Side-chain changes in an antibody Fv against a Halieaceae nuclease

The target was a nuclease from Halieaceae: MVSQQVASVRLPTGTDSPVQSVEATLELALASARNGLSALQASTTAIADTALDKPVHSASDYDLSGTVVRIADGDTLTLLDATNTQHKIRLHGIDTPERRQPYGNAAREALEALVAGQHIGVVVQDTDRYGRTVGTVYRNGLNVNLTLVEKGWAWWYERYARNDRELAQAQREARAARRGLWQDSHPIAPWEWRRLH

The starting binder was an antibody Fv: VH: EVQLVQSGAEVKKPGESLKISCKGSGYDFEDYMIGWVRQMPGKGLEWMGYIFTDDSDTRYSEKFKVQVTISADKSISTAYLQWSSLKASDTAMYYCARAPLLDYDGGPLDVWGQGTLVTVSS VL: DIVMTQTPLSLSVTPGQPASISCRSSQSLLDKYGYTSLHWYLQKPGQSPQLLIYEASNRYSGVPDRFSGSGSGTDFTLKISRVEAEDVGVYYCMQTLQEPDTFGQGTKVEIK

This is the structural model for those sequences.
């Protein structure tokens, strides 16, 4: 998924000829890159907020769609569809820290920031033994499941998504950058936490 | 420490009602189902049903579906098993046990209560 | 309903000797993700059941390594490498693949 690769925003410059200052040119390039990265982060958030009000995909692109009306934790939400039917959605292929686990509240808040009150689309992978829909959640084309792993708020749940190379790579990158839960020197996977606690 | 603590033994007569309890502690009650298991005197284990403690959705074995009511009060981390009219054949040990709610396929009954002996005799 | 059949129903074991309990299901317990929904419990005299093995072969936390589980599909085995006095009780297999969840009949293990 390439949604994070939005092109950098470049600020216009009005200098006539800065040929003699390699250090000034490099500092300007670094400042432009930092500004572009900050603008990209804000634009990604703003694009998600703004674009969710305008459908990016037709209903035929998703198995379910509707408005998020409840977020139970970082990997579970409820949507209300156009027929006023509620669907409990378990985010496929990821697992977030439990409520009493370190970063559990942060993971729930991360999902809230992405989708609370917003219109979403769901590509369904399964129905679990409890009747929950297991799927990939999109907000205006942004893969929410993948985003939570990239930001370090969710684990790739290898047991149920063993061949998902995007989730695996996102986890490696989040861990290497010590994002979110990966700031912990000895993080415990939520599936291990449940068996120990 | 994760614990399920059940209400005490009951001696009842046929036709009486009964509600027994199972209180969870040491874990997040809403993250686990509570299941009920019957063991008749000298017999094995029988699954009766379970309750999803977050929204009170309940599933029953067909054998027990009309004989008992399973419920929960999550505000006090407690599940219940209830009869409206006991029969002598309800004499048994009743266990509550928890299972993880958050896996796609669920998990085993990993922590059990101590059991509640119900004796129904006329 | 998935029928779970245990053999033997009773077993007398000399202390320090191995014990083996078989459990057979009426249909495969393999789920679509490649995991087996078969669990083993011990009920010691006068006590509630306790989980020993989950998903056919994984020891639950705190369970001694003399307990092991194996098998796949429809045929499963619980082994105790060296039976101790504290191991007496009734052993049950259980499936959680589909409702209703079902137990085997139990295998009573005694020390002779």

Binder residues are marked HC (heavy chain) or LC (light chain), and numbering is sequential along each chain. All structures and binding effects described here were predicted computationally, and none was measured.

The site mixed charged and aromatic residues. Target K88, R129 and R159 formed salt bridges with binder acids, while target D126 paired with LC K32. HC M33 and HC F52 rested against target Y130, and CDR-H3 reached a patch that included target H92, V134, Y157 and Y160. Each mutant was made from the best design so far, the incumbent, and compared with it.

HC D103Y, in CDR-H3, was expected to reduce affinity greatly. The aspartate had donated or accepted a hydrogen bond at target Y157, whereas the tyrosine mutant could not be placed reliably. The larger ring may have been hard to accommodate in this background. The starting design remained the incumbent.

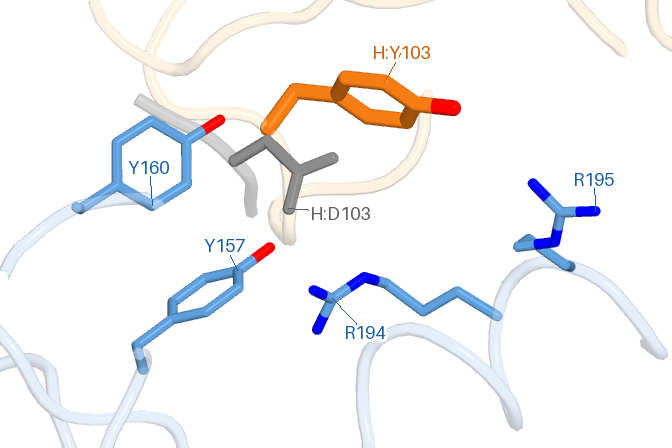
HC D103Y is shown with the old side chain in gray, the new one in orange, and target Y157, Y160, R194 and R195 in blue. Here and below, any dashes link polar atoms that lie close in one sampled model; the text goes by what most predictions agree on, which may be fewer bonds.

LC D101N, in CDR-L3, came out behind in the prediction and was dropped. The aspartate had formed a salt bridge with target R129. Asparagine has a similar shape but no charge, so the charge probably mattered, although the mutant's binding geometry was uncertain.

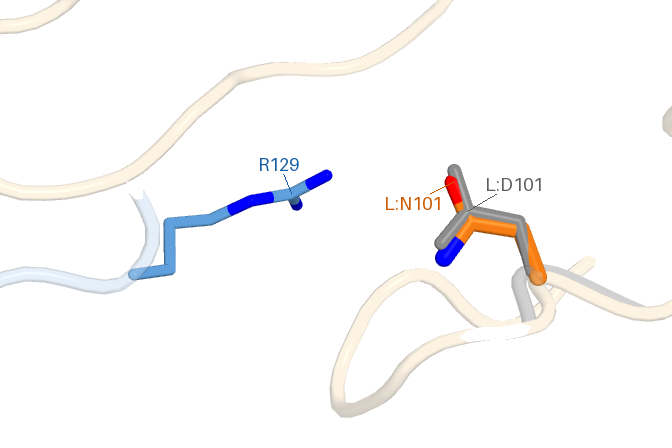
LC D101N is overlaid on the incumbent's pose beside target R129.

LC E99L, also in CDR-L3, was predicted to bind much more tightly. The glutamate had made no consistent contact, but leucine lay against target Y130. The binder shifted, and HC Y32 gained packing against target R194. A nonpolar side chain plausibly suited the aromatic ring better than a carboxylate, which is costly to remove from water. This mutant became the incumbent.

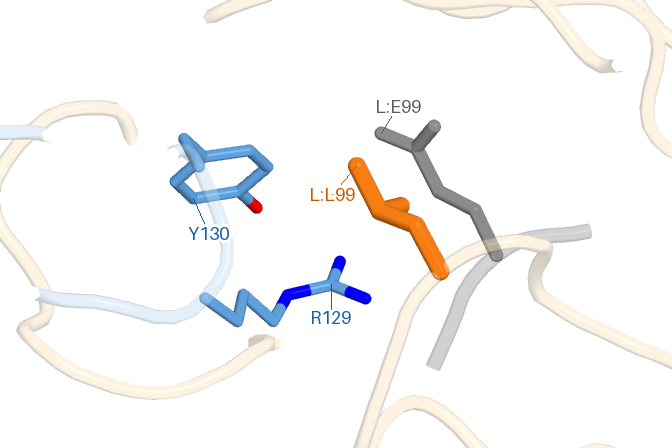
LC E99L is shown with target R129 and Y130.

HC D28F, in CDR-H1, left predicted affinity about the same and was not kept. Aspartate had formed a salt bridge with target R99 and touched target R100, while phenylalanine leaned on both arginines. The added packing may have offset the lost ion pair.

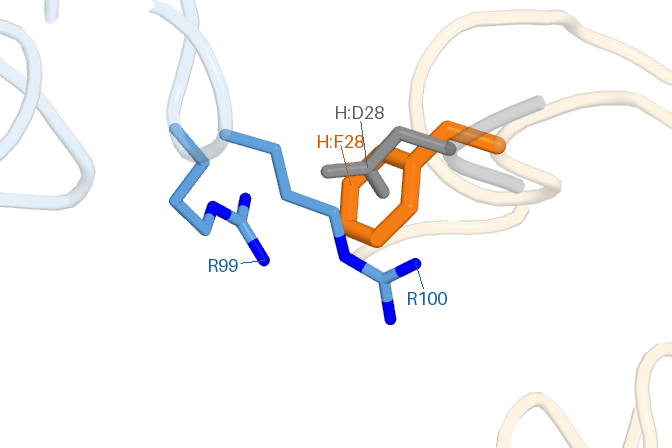
HC D28F is shown with target R99 and R100.

HC Y104V, in CDR-H3, came out level in the prediction. Valine kept contact with target V134 and Y160 but gave up the tyrosine's hydrogen bonds to target H92 and the backbone of target G93. The pose shifted, and HC D103 settled against target Y157 and Y160, perhaps compensating. The incumbent kept its tyrosine.

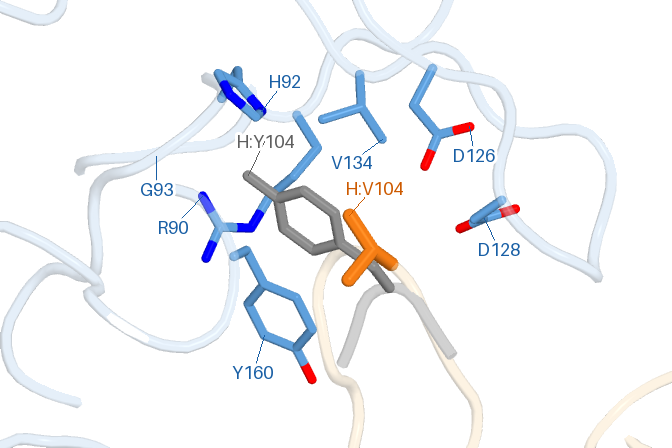
HC Y104V is shown among target residues including H92, G93, V134 and Y160.

HC D103Y, now made in the presence of LC E99L, was expected to enhance affinity. Aspartate had hydrogen-bonded to target Y157 and, through its backbone, to target R132. In a shifted pose, tyrosine nestled among target R90, H92, G93, V134, Y157 and Y160, hydrogen-bonding to target H92 and the backbone of target G93. It thus took over the pocket from HC Y104, which lost its own bond to target H92.

Elsewhere, HC D31 gained a salt bridge with target R99, HC D54 lost one with target K88, and HC Y32 traded packing against target R194 for a bond to the backbone of target H197. Since the same change had been expected to hurt the starting design, LC E99L may have allowed a pose with room for the ring. The double mutant became the incumbent.

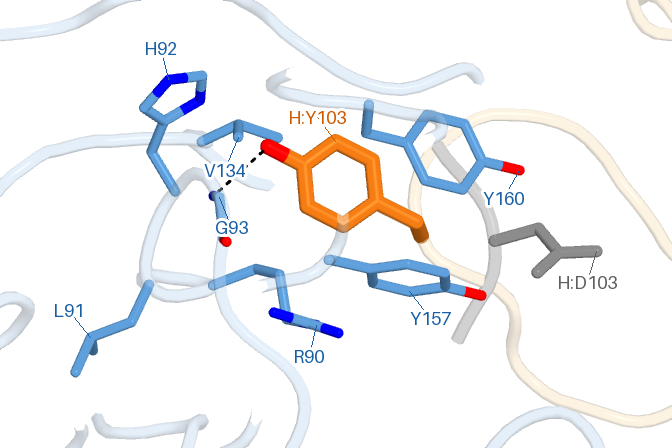
HC D103Y is shown with target R90, L91, H92, G93, V134, Y157 and Y160.

HC D54F, in CDR-H2, was predicted to make little difference and was not carried forward. A salt bridge with target R70 gave way to packing against target R70, I71, A72 and R99, while HC R98 lost its hydrogen bond to the backbone of target H197. Gains and losses apparently balanced.

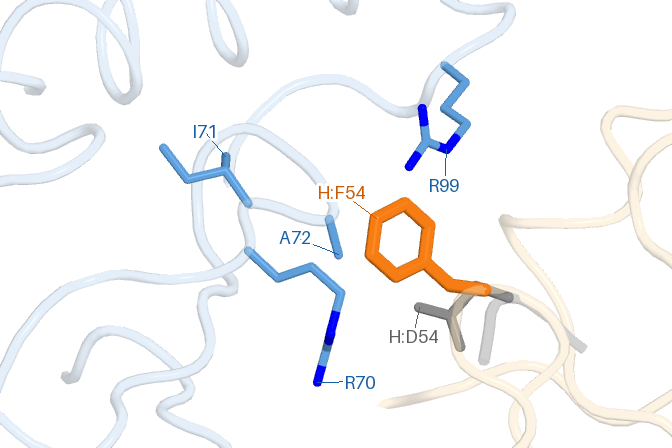
HC D54F is shown with target R70, I71, A72 and R99.

HC D105P, in CDR-H3, was expected to hurt badly and was rejected. The aspartate had only grazed target R129 and Y160, so its contacts did not explain the loss, and the mutant gave no dependable structure. Proline restricts the backbone and lacks an amide hydrogen, which may have disturbed the loop.

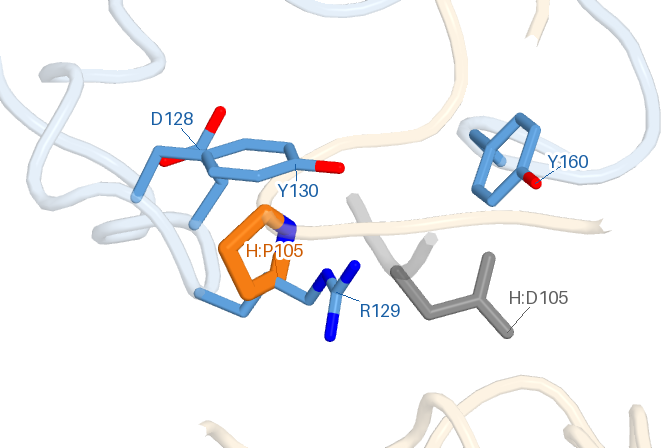
HC D105P is overlaid on the incumbent's pose with target D128, R129, Y130 and Y160.

HC Y104T was predicted to bind far more weakly and was set aside. In the incumbent, this tyrosine now lay against target D126 and D128, with a main-chain hydrogen bond to the backbone of target R129. The mutant's placement was unresolved, but threonine may have been too short to cover that surface.

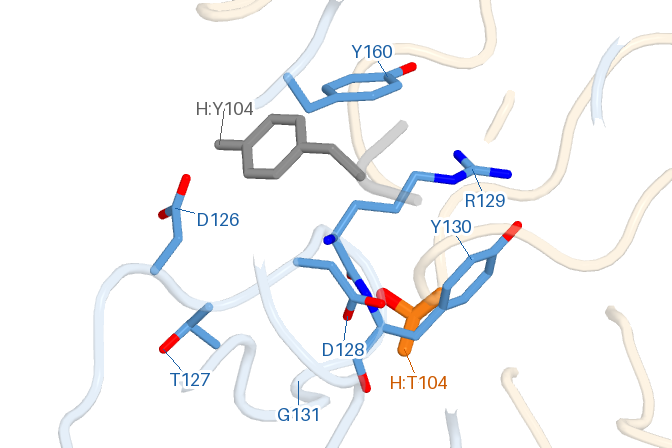
HC Y104T is overlaid on the incumbent's pose near target D126 through G131 and Y160.

HC Y104Q also came out far behind in the prediction, leaving the incumbent unchanged. Again there was no trustworthy pose, but a longer polar side chain evidently could not stand in for the ring either. Valine had been tolerated before HC Y103 entered the pocket, so either the position's demands had changed or it needed some nonpolar character throughout.

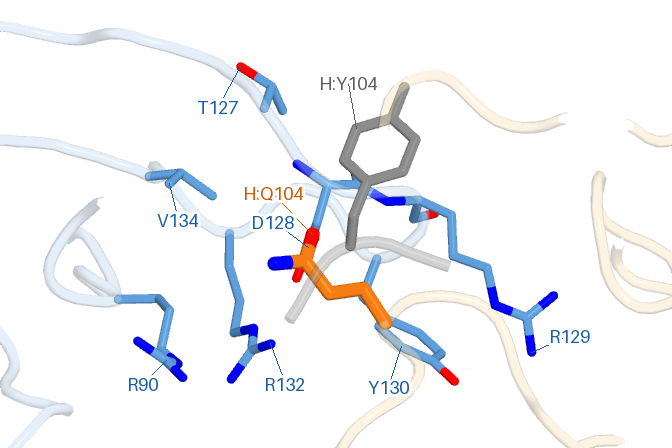
HC Y104Q is overlaid on the incumbent's pose near target residues including D128, R129, Y130 and R132.

HC G26D, in CDR-H1, had no clear effect on predicted affinity and was not retained. Both residues merely brushed target R100, and HC D55 picked up a contact with target R70. The new charge was probably too peripheral to matter.

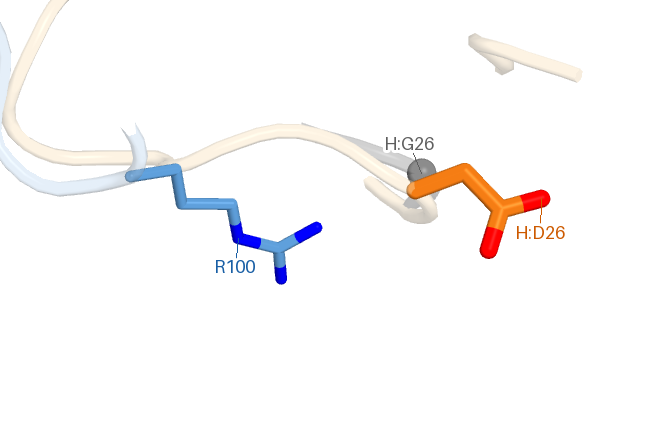
HC G26D is shown with target R100.

HC F52Y, in CDR-H2, was expected to reduce affinity sharply and was discarded. Both rings sat against target Y130 and R132, so the local contacts offered no explanation. Farther away, LC Y35 gained a hydrogen bond to target R162, but HC D31, HC D57 and HC R98 lost contacts with target R99, K88 and H197, respectively. The added hydroxyl may have fitted poorly and unsettled the wider interface.

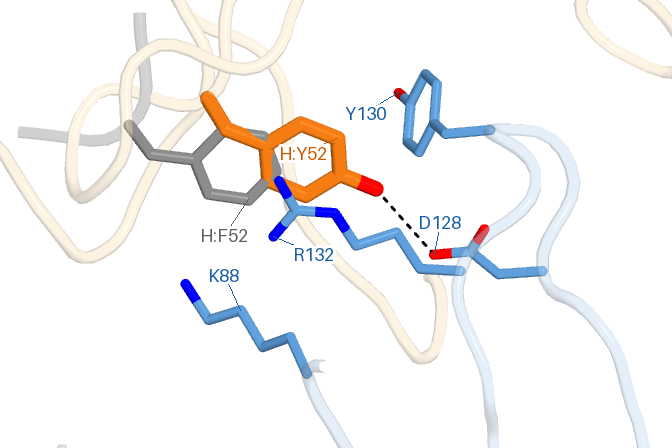
HC F52Y is shown with target K88, D128, Y130 and R132.

LC Y35E, in CDR-L1, was predicted to bind much more weakly, and the incumbent stood. Tyrosine had spanned target R159 and Y160, whereas glutamate formed a salt bridge with the arginine and lost the aromatic contact. The binder moved, and HC D57, HC R59 and HC L101 lost packing against target K88, Y130 and R132, respectively. The ion pair seemed a poor exchange for the ring.

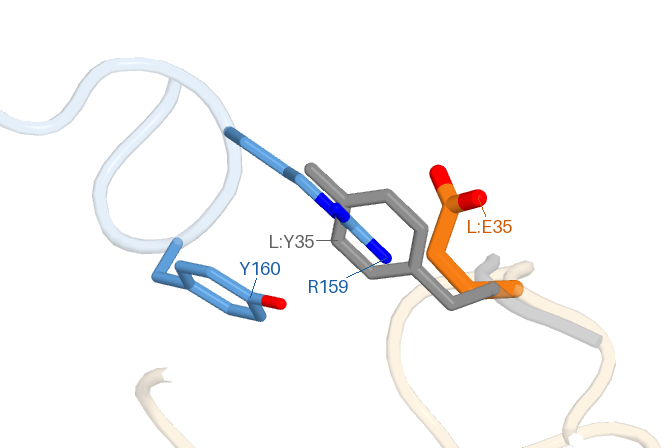
LC Y35E is shown with target R159 and Y160.

HC D31Y, in CDR-H1, came out behind in the prediction and was not adopted. Although close to the like charge of target E98, aspartate had held target R99 through a salt bridge and a hydrogen bond to its backbone. Tyrosine offered only packing, against target D73, E98 and R99. HC Y32 and HC R98 also lost their bonds to the backbone of target H197, and HC D57 its packing against target K88. These losses probably outweighed any relief of repulsion.

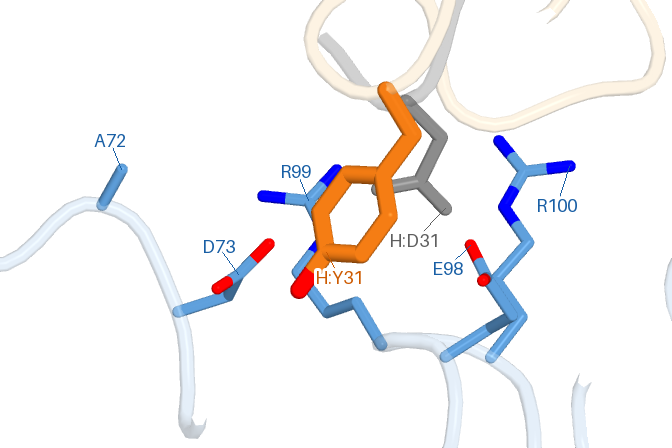
HC D31Y is shown with target A72, D73, E98, R99 and R100.

The best design overall was LC E99L + HC D103Y, predicted to bind far more tightly than the start: VH: EVQLVQSGAEVKKPGESLKISCKGSGYDFEDYMIGWVRQMPGKGLEWMGYIFTDDSDTRYSEKFKVQVTISADKSISTAYLQWSSLKASDTAMYYCARAPLLYYDGGPLDVWGQGTLVTVSS VL: DIVMTQTPLSLSVTPGQPASISCRSSQSLLDKYGYTSLHWYLQKPGQSPQLLIYEASNRYSGVPDRFSGSGSGTDFTLKISRVEAEDVGVYYCMQTLQLPDTFGQGTKVEIK

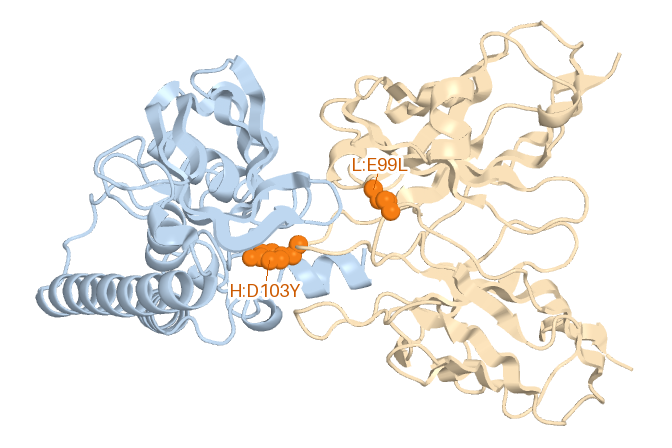
The whole final complex is shown with the target in pale blue, the binder in pale orange, and the side chains changed by LC E99L + HC D103Y as orange spheres.

The predictions favored an aromatic and nonpolar core surrounded by complementary charges. Leucine at LC 99, beside target R129 and Y130, gave the largest step forward. With it in place, tyrosine at HC 103 filled the pocket around target H92, supplying both packing and hydrogen bonds. Tyrosine was then preferred at HC 104, against target D126 and D128, and at LC 35, against target R159 and Y160. HC 52 favored phenylalanine against target Y130 and R132, while aspartates at LC 101 and HC 31 suited target R129 and R99.

HC 26, HC 28 and HC 54 tolerated the changes tried without predicted benefit. The models argued against proline at HC 105, a hydroxyl on the HC 52 ring, smaller polar replacements for the tyrosines at HC 104 and LC 35, and removal of the charge at LC 101 or HC 31.